# Shaping a helical minibinder against an Entamoeba BRCT domain-containing protein

The starting design is a 69-residue minibinder whose three helices lie against a largely helical surface of a BRCT domain-containing protein from Entamoeba.

Target sequence: MTTQPIQEISNQFLSGYVICVSGYSTDERVLLGGMIEQFGGIYMEDMESRSVSFLLSKGLTSDKARHAKRWGVPVLNHQWLFDCIIERRFVSINNYILNPSM

Starting binder: PSLEERKEYEKTEEKMKEVLYRMKEESAEIFGMSKKEVKRQSKEIVEIYQGKPGKMHDAVMQAIKVARQ

In silico complex, binder last:
Amino acid sequence: MTTQPIQEISNQFLSGYVICVSGYSTDERVLLGGMIEQFGGIYMEDMESRSVSFLLSKGLTSDKARHAKRWGVPVLNHQWLFDCIIERRFVSINNYILNPSM
Amino acid sequence: PSLEERKEYEKTEEKMKEVLYRMKEESAEIFGMSKKEVKRQSKEIVEIYQGKPGKMHDAVMQAIKVARQ
Repeated sequence: MTTQPIQEISNQFLSGYVICVSGYSTDERVLLGGMIEQFGGIYMEDMESRSVSFLLSKGLTSDKARHAKRWGVPVLNHQWLFDCIIERRFVSINNYILNPSM
Repeated sequence: PSLEERKEYEKTEEKMKEVLYRMKEESAEIFGMSKKEVKRQSKEIVEIYQGKPGKMHDAVMQAIKVARQ
């Protein structure tokens, strides 16, 4: 059984998650990547089906979004990440999944 | 920290605050948030970082490093 400092655990709510992004400008990717890494996540530039937990995207038409759909990787709006930060915990992804009917 | 380092730190932080605000405005249309709520949430996220000077800057520099490999 492993114990960790309480403050570091509460600040590392993305530990164990690998997150990729698509459809964002350079400045937006810098911000998102920094936020992901600050809270313990791994920001990854390339899509790999086994490694990536979630894709953050503005839409479903990018190549990364098509790969995510093929591989069963959830595609989320970036508001999910912002809400996690505000609440200081991992927030359920369900309300942020991009829907094909858009 | 040198004067040049302080200027770079402040410039990077202000740029990231603007980027954050714009991204929240874009999501607000999807999630039905008012502009007042967007501004409030943007301020709250910035305040989470303000307890540690340079934290947002450090996060940005780490993301740049990852992107360049």

Helix 1 runs from the target's Asp27, past Leu31 and Phe82, to Gln79 and Tyr96. Helix 2 meets target Ile85, Ile86, Gln38 and Phe39, while helix 3 rests on target Val30. All structures and outcomes here come from computational prediction, and none has been measured experimentally. Each variant is built on and compared with the current lead, the best design so far.

## Along helices 3 and 2

Swapping Val66 to Ala in helix 3 leaves the ranking about the same. Valine only grazes target Glu37 and Glu45, and alanine makes no lasting contact, so there seems little to lose. The starting design remains the lead.

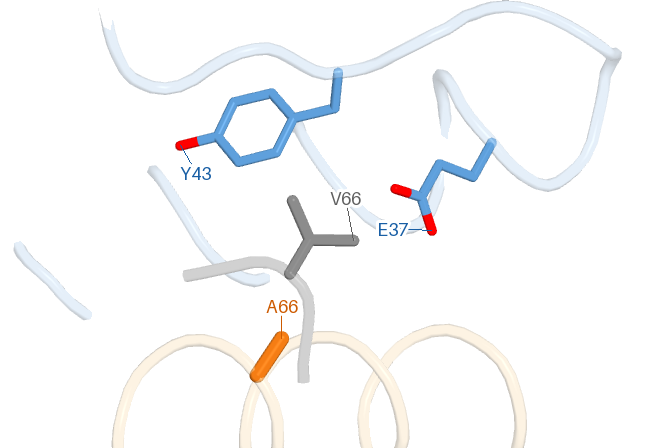
Val66 to Ala near target Glu37 and Tyr43, with the old side chain gray, the new one orange and target residues blue. The close-ups each come from a single predicted structure, whose polar contacts are dashed; the discussion ignores those that don't recur across predictions.

Glu44 to Leu, in helix 2, is predicted to be harmless but brings no gain, and is not kept. Leucine rests against target Ile86, which glutamate only brushes. An extra hydrophobic contact does not automatically improve a design.

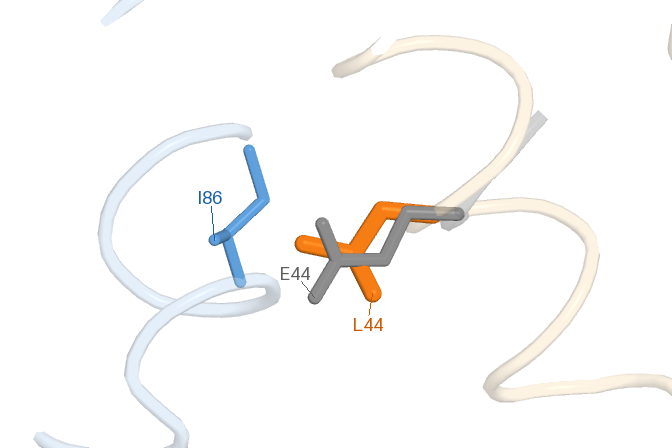
Glu44 to Leu beside target Ile86.

## Helix 1 and the face of helix 3

With Met23 to Tyr in helix 1, the design ranks far worse. Methionine nestles among target Tyr24, Glu28, Leu32, His78 and Phe82, with a backbone hydrogen bond to His78. The tyrosine variant cannot be placed reliably on the target and is dropped. A rigid ring probably fits poorly in a pocket that accommodates a slender, flexible chain.

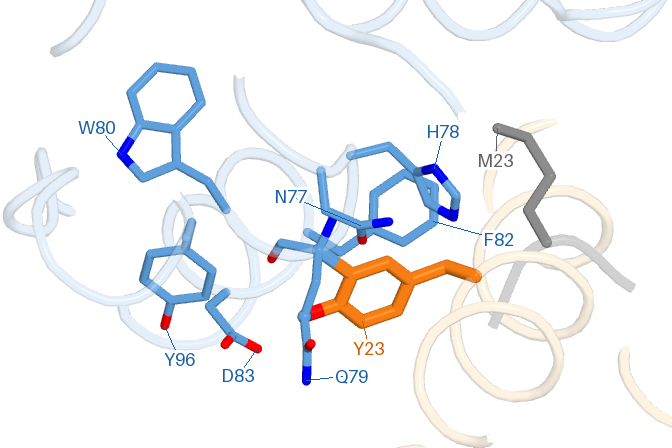
Met23 to Tyr, with target residues including His78, Gln79 and Phe82.

Trimming Ile64 to Val in helix 3 makes no real difference to the ranking. Both branched, nonpolar side chains lean on target Val30, suggesting that the extra carbon is dispensable. The lead keeps isoleucine.

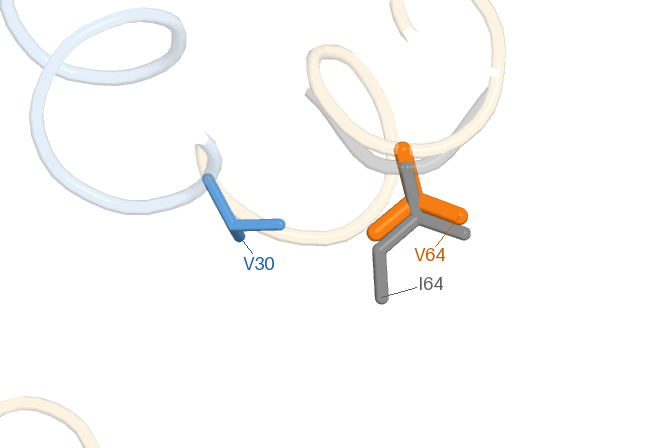
Ile64 to Val beside target Val30.

Phe31 to Ser, late in helix 1, ranks lower. The ring lies against target Asn77, Gln79 and Tyr96, whereas little serine holds no steady contact. Losing that broad packing surface is the likely cost, and phenylalanine stays.

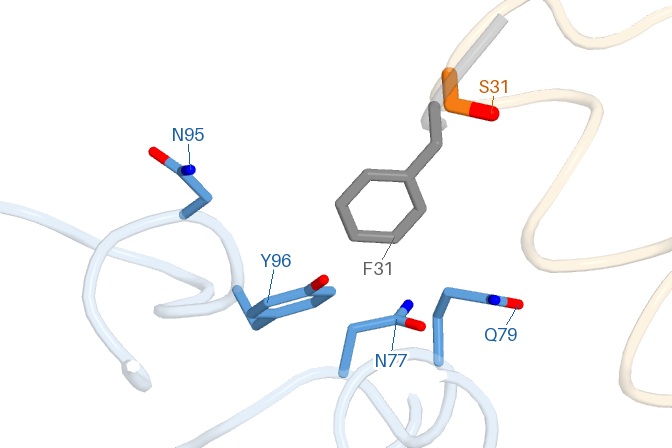
Phe31 to Ser near target Asn77, Gln79, Asn95 and Tyr96.

Met23 to Thr, back in the helix 1 pocket, is expected to hurt badly. Methionine's contacts around target Leu32 and Phe82 give way to an uncertain binding arrangement, so the swap is rejected. Threonine is short, polar and branched near the backbone. Since both a bulkier and a smaller residue fare poorly, the pocket appears to select for shape and reach.

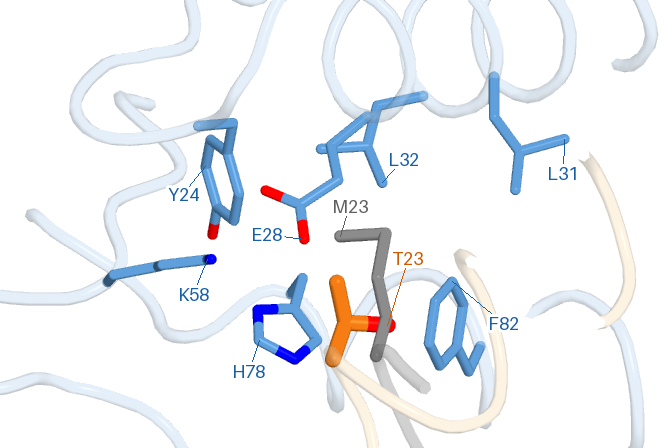
Met23 to Thr among target residues including Tyr24, Leu32, His78 and Phe82.

His57 to Asp, early in helix 3, ranks level with the current lead and is not adopted. Neither residue consistently touches the target. Elsewhere, binder Tyr49 gains contact with target Gly34 and a backbone hydrogen bond to target Gln38, without evident benefit.

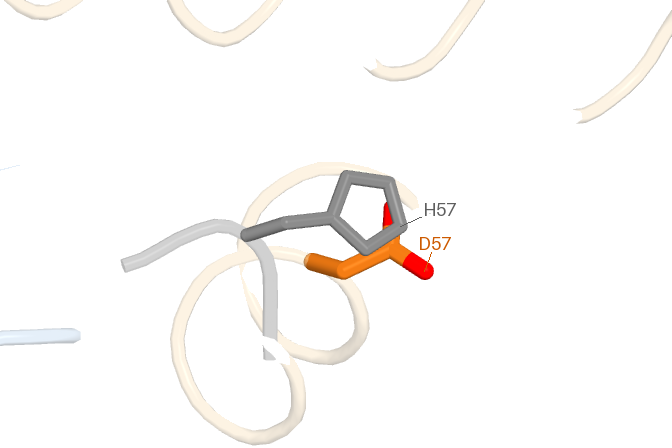
His57 to Asp, with no target residue close enough to be drawn.

## The loop before helix 3

Lys55 to Gly ranks higher and becomes the current lead. Both residues merely skim target Gln38, so the contacts do not explain the gain. Glycine can adopt backbone angles that other residues find costly, which might ease the turn of this loop.

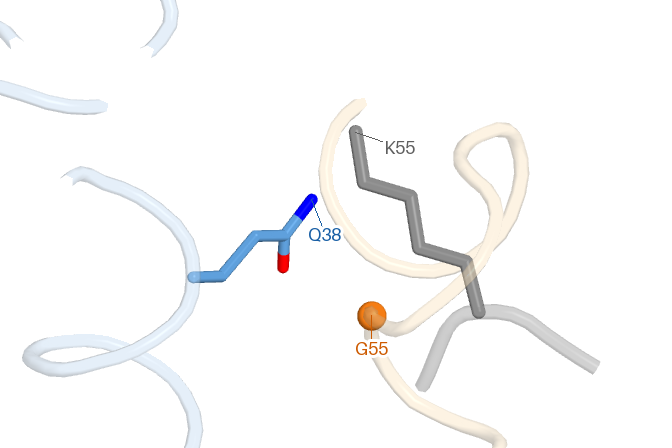
Lys55 to Gly near target Gln38.

## Where helices 1 and 2 meet the target

Pairing Glu26 to Tyr in helix 1 with Ile48 to Val in helix 2 ranks far lower, and both are discarded. In the lead, Glu26 forms a salt bridge with target Lys58, despite lying near the like charge of target Glu28, while Ile48 touches target Ile85 and Arg88. The variant has no dependable placement. A lost salt bridge, added bulk or reduced packing could each contribute, but the swaps cannot be judged separately.

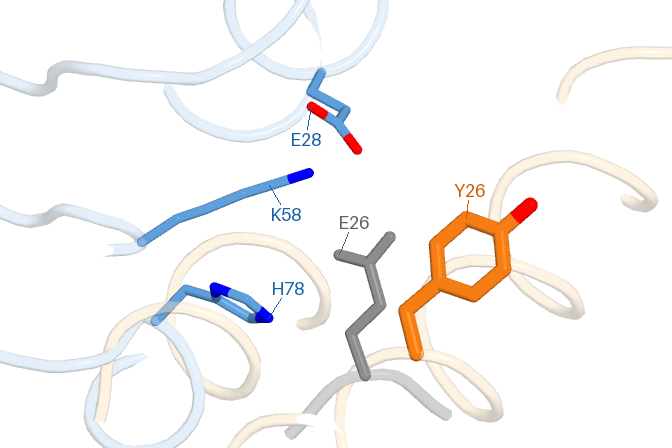
Glu26 to Tyr, overlaid on the earlier design's pose, with target Glu28, Lys58 and His78.

Changing Lys24 to Leu in helix 1 gives a design predicted to bind more tightly, and it takes the lead. Lysine hydrogen-bonds to target Gln79 and lies against target Phe82; leucine keeps only the Phe82 contact. Removing a charge beside an aromatic surface may be worth more than the hydrogen bond, since charged groups are costly to shield from water.

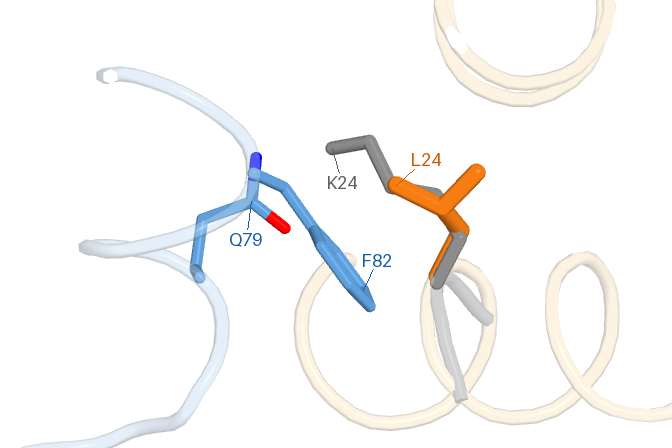
Lys24 to Leu beside target Gln79 and Phe82.

## Around the target helix bearing Gly34 and Gln38

Ala59 to Ile, in helix 3, is predicted to be helpful and is carried forward. Alanine scarcely reaches target Val30, while isoleucine settles against target Leu31 and Gly34. Glycine has no side chain, so it plausibly leaves room for a larger hydrophobic partner. Nearby, binder Tyr49 trades target Gly34 for Phe39 and Ile85, and binder Lys52 also gains contact with Phe39.

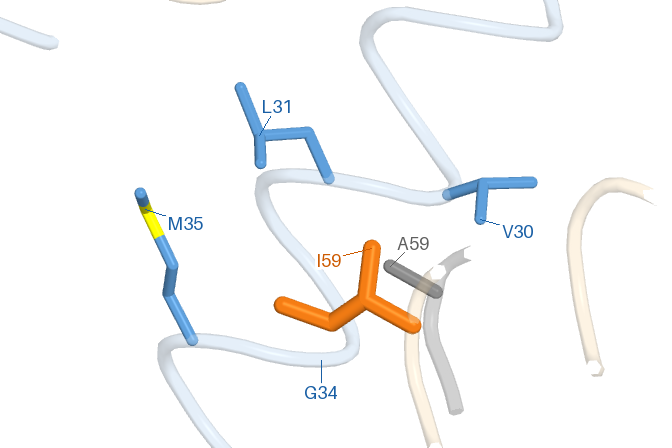
Ala59 to Ile with target Val30, Leu31, Gly34 and Met35.

The ranking hardly moves for Pro53 to Ala, in the loop before helix 3. Proline has only a glancing contact with target Gln38, and alanine has none that persists, so little changes at the interface. Proline is retained.

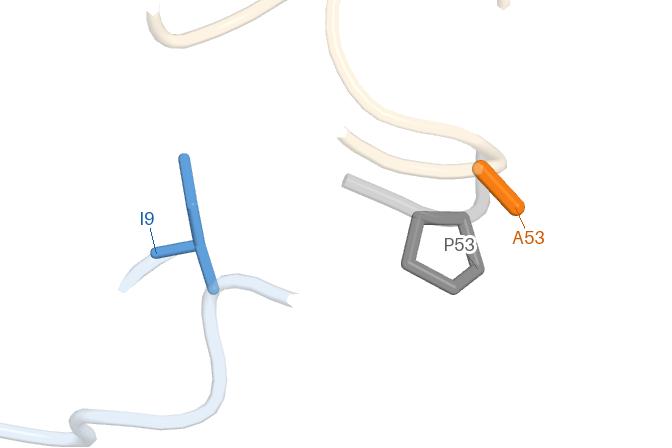
Pro53 to Ala near target Ile9.

Together, Tyr49 to Leu in helix 2 and Lys52 to Val in the following loop rank better, giving a new lead. Tyrosine touches target Met35, Gln38, Phe39 and Ile85 and hydrogen-bonds to the Met35 backbone; leucine keeps just the nonpolar contacts with Met35 and Phe39. At position 52, packing shifts from target Gln38 and Phe39 to Ser10 and Gln38.

Binder Pro53 and Gly55 also gain backbone hydrogen bonds to target Gln38, while binder Met16 loses contact with target Asp27. The smaller side chains may let the loop settle closer, though neither swap can be credited alone.

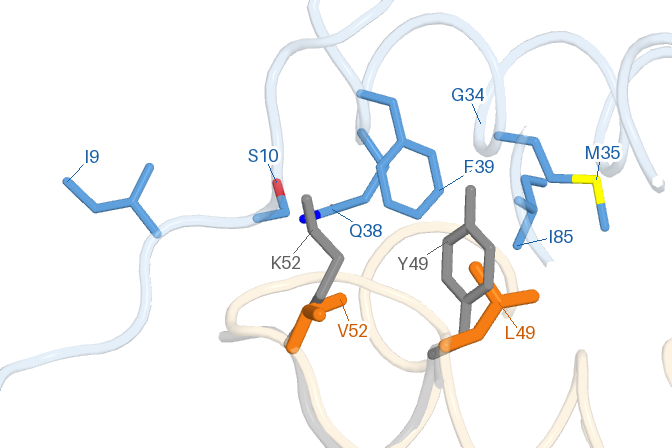
Tyr49 to Leu and Lys52 to Val, with target residues including Ser10, Met35, Gln38 and Phe39.

## Across the target's Phe82 and Phe39 surfaces

A variant combining Leu24 to Gln in helix 1 with Val52 to Ser in the loop ranks about the same, so the lead stands. Glutamine keeps the contact with target Phe82 and hydrogen-bonds to target Gln79, which binder Met33 stops touching. Serine loses valine's contact with target Ser10 and only grazes Gln38. This fits the idea that being uncharged matters most at position 24, although the two swaps could offset each other.

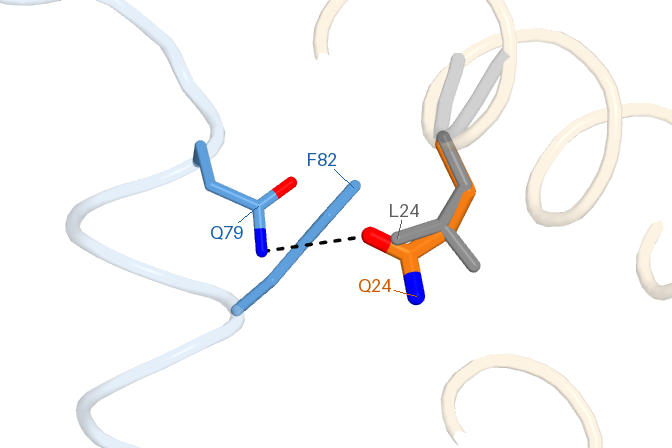
Leu24 to Gln beside target Gln79 and Phe82.

Met23 to Val in helix 1, combined with Leu49 to Arg in helix 2, is predicted to be very harmful and is set aside. No reliable bound arrangement emerges. Valine may be too short to fill methionine's pocket, and arginine would bring a charge to leucine's nonpolar site on target Met35 and Phe39. Either or both could be responsible.

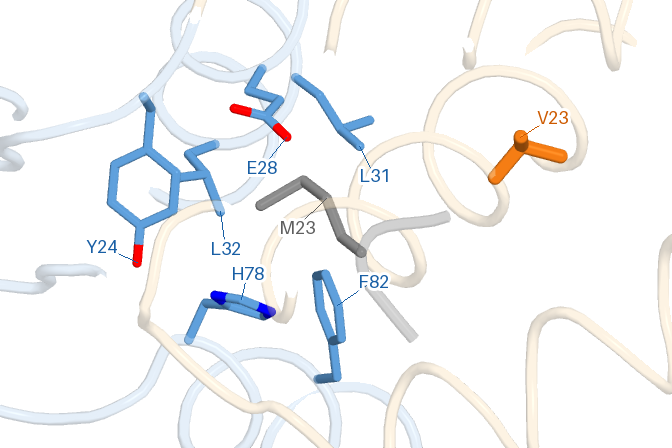
Met23 to Val, overlaid on the earlier design's pose, with target residues including Tyr24, Leu32, His78 and Phe82.

Shortening Ile45 to Val in helix 2 is expected neither to help nor to hurt, and isoleucine stays. Both residues sit against target Phe82 and Ile86, and binder Glu44 gains contact with Ile86. The smaller hydrophobic side chain apparently covers this patch well enough.

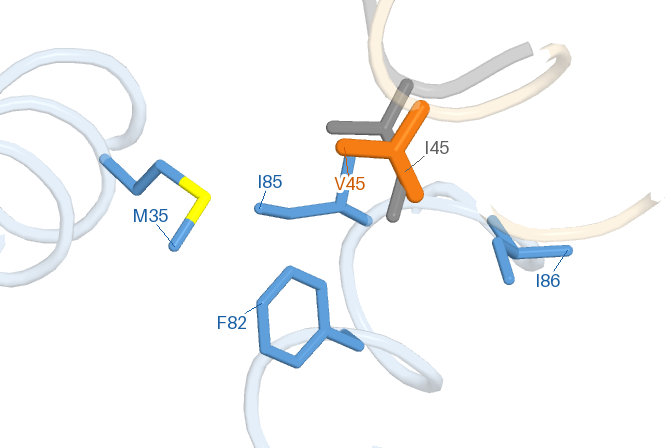
Ile45 to Val with target Met35, Phe82, Ile85 and Ile86.

## The interface as a whole

The best design carries Lys24 to Leu, Tyr49 to Leu, Lys52 to Val, Lys55 to Gly and Ala59 to Ile. It ranks far better than the start, and its interface is predicted with confidence.

Final binder: PSLEERKEYEKTEEKMKEVLYRMLEESAEIFGMSKKEVKRQSKEIVEILQGVPGGMHDIVMQAIKVARQ

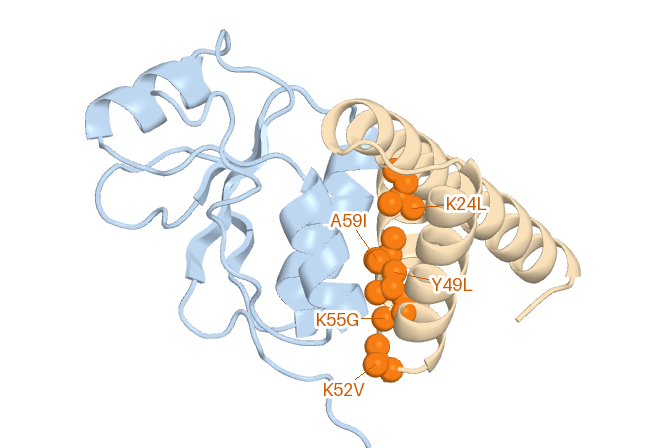
The final complex, with the target pale blue, the binder pale orange and side chains that differ from the start as orange spheres.

On helix 1, the predictions favor a long, flexible methionine at position 23, in the pocket lined by target Tyr24, Leu32, His78 and Phe82. They also favor an aromatic ring at 31 against target Tyr96 and an uncharged residue such as leucine at 24. Binder Lys15 and Glu26 supply modelled salt bridges to target Asp27 and Lys58, though neither is tested alone.

Elsewhere, the favored design places isoleucine at 59 over target Leu31 and Gly34, hydrophobic residues at 45 and 48 along target Ile86 and Ile85, and glycine at 55. Leu49 and Val52 are favored as a pair, with the adjoining loop hydrogen-bonding to target Gln38. Binder positions 44, 53, 57, 64 and 66 tolerate the swaps tried.

The predictions argue against a bulky ring or a short, branched residue at 23, and against a small polar residue at 31. With less certainty, because the evidence comes from paired swaps, they also discourage giving up the salt bridge at 26, shortening 48 or placing a charge at 49.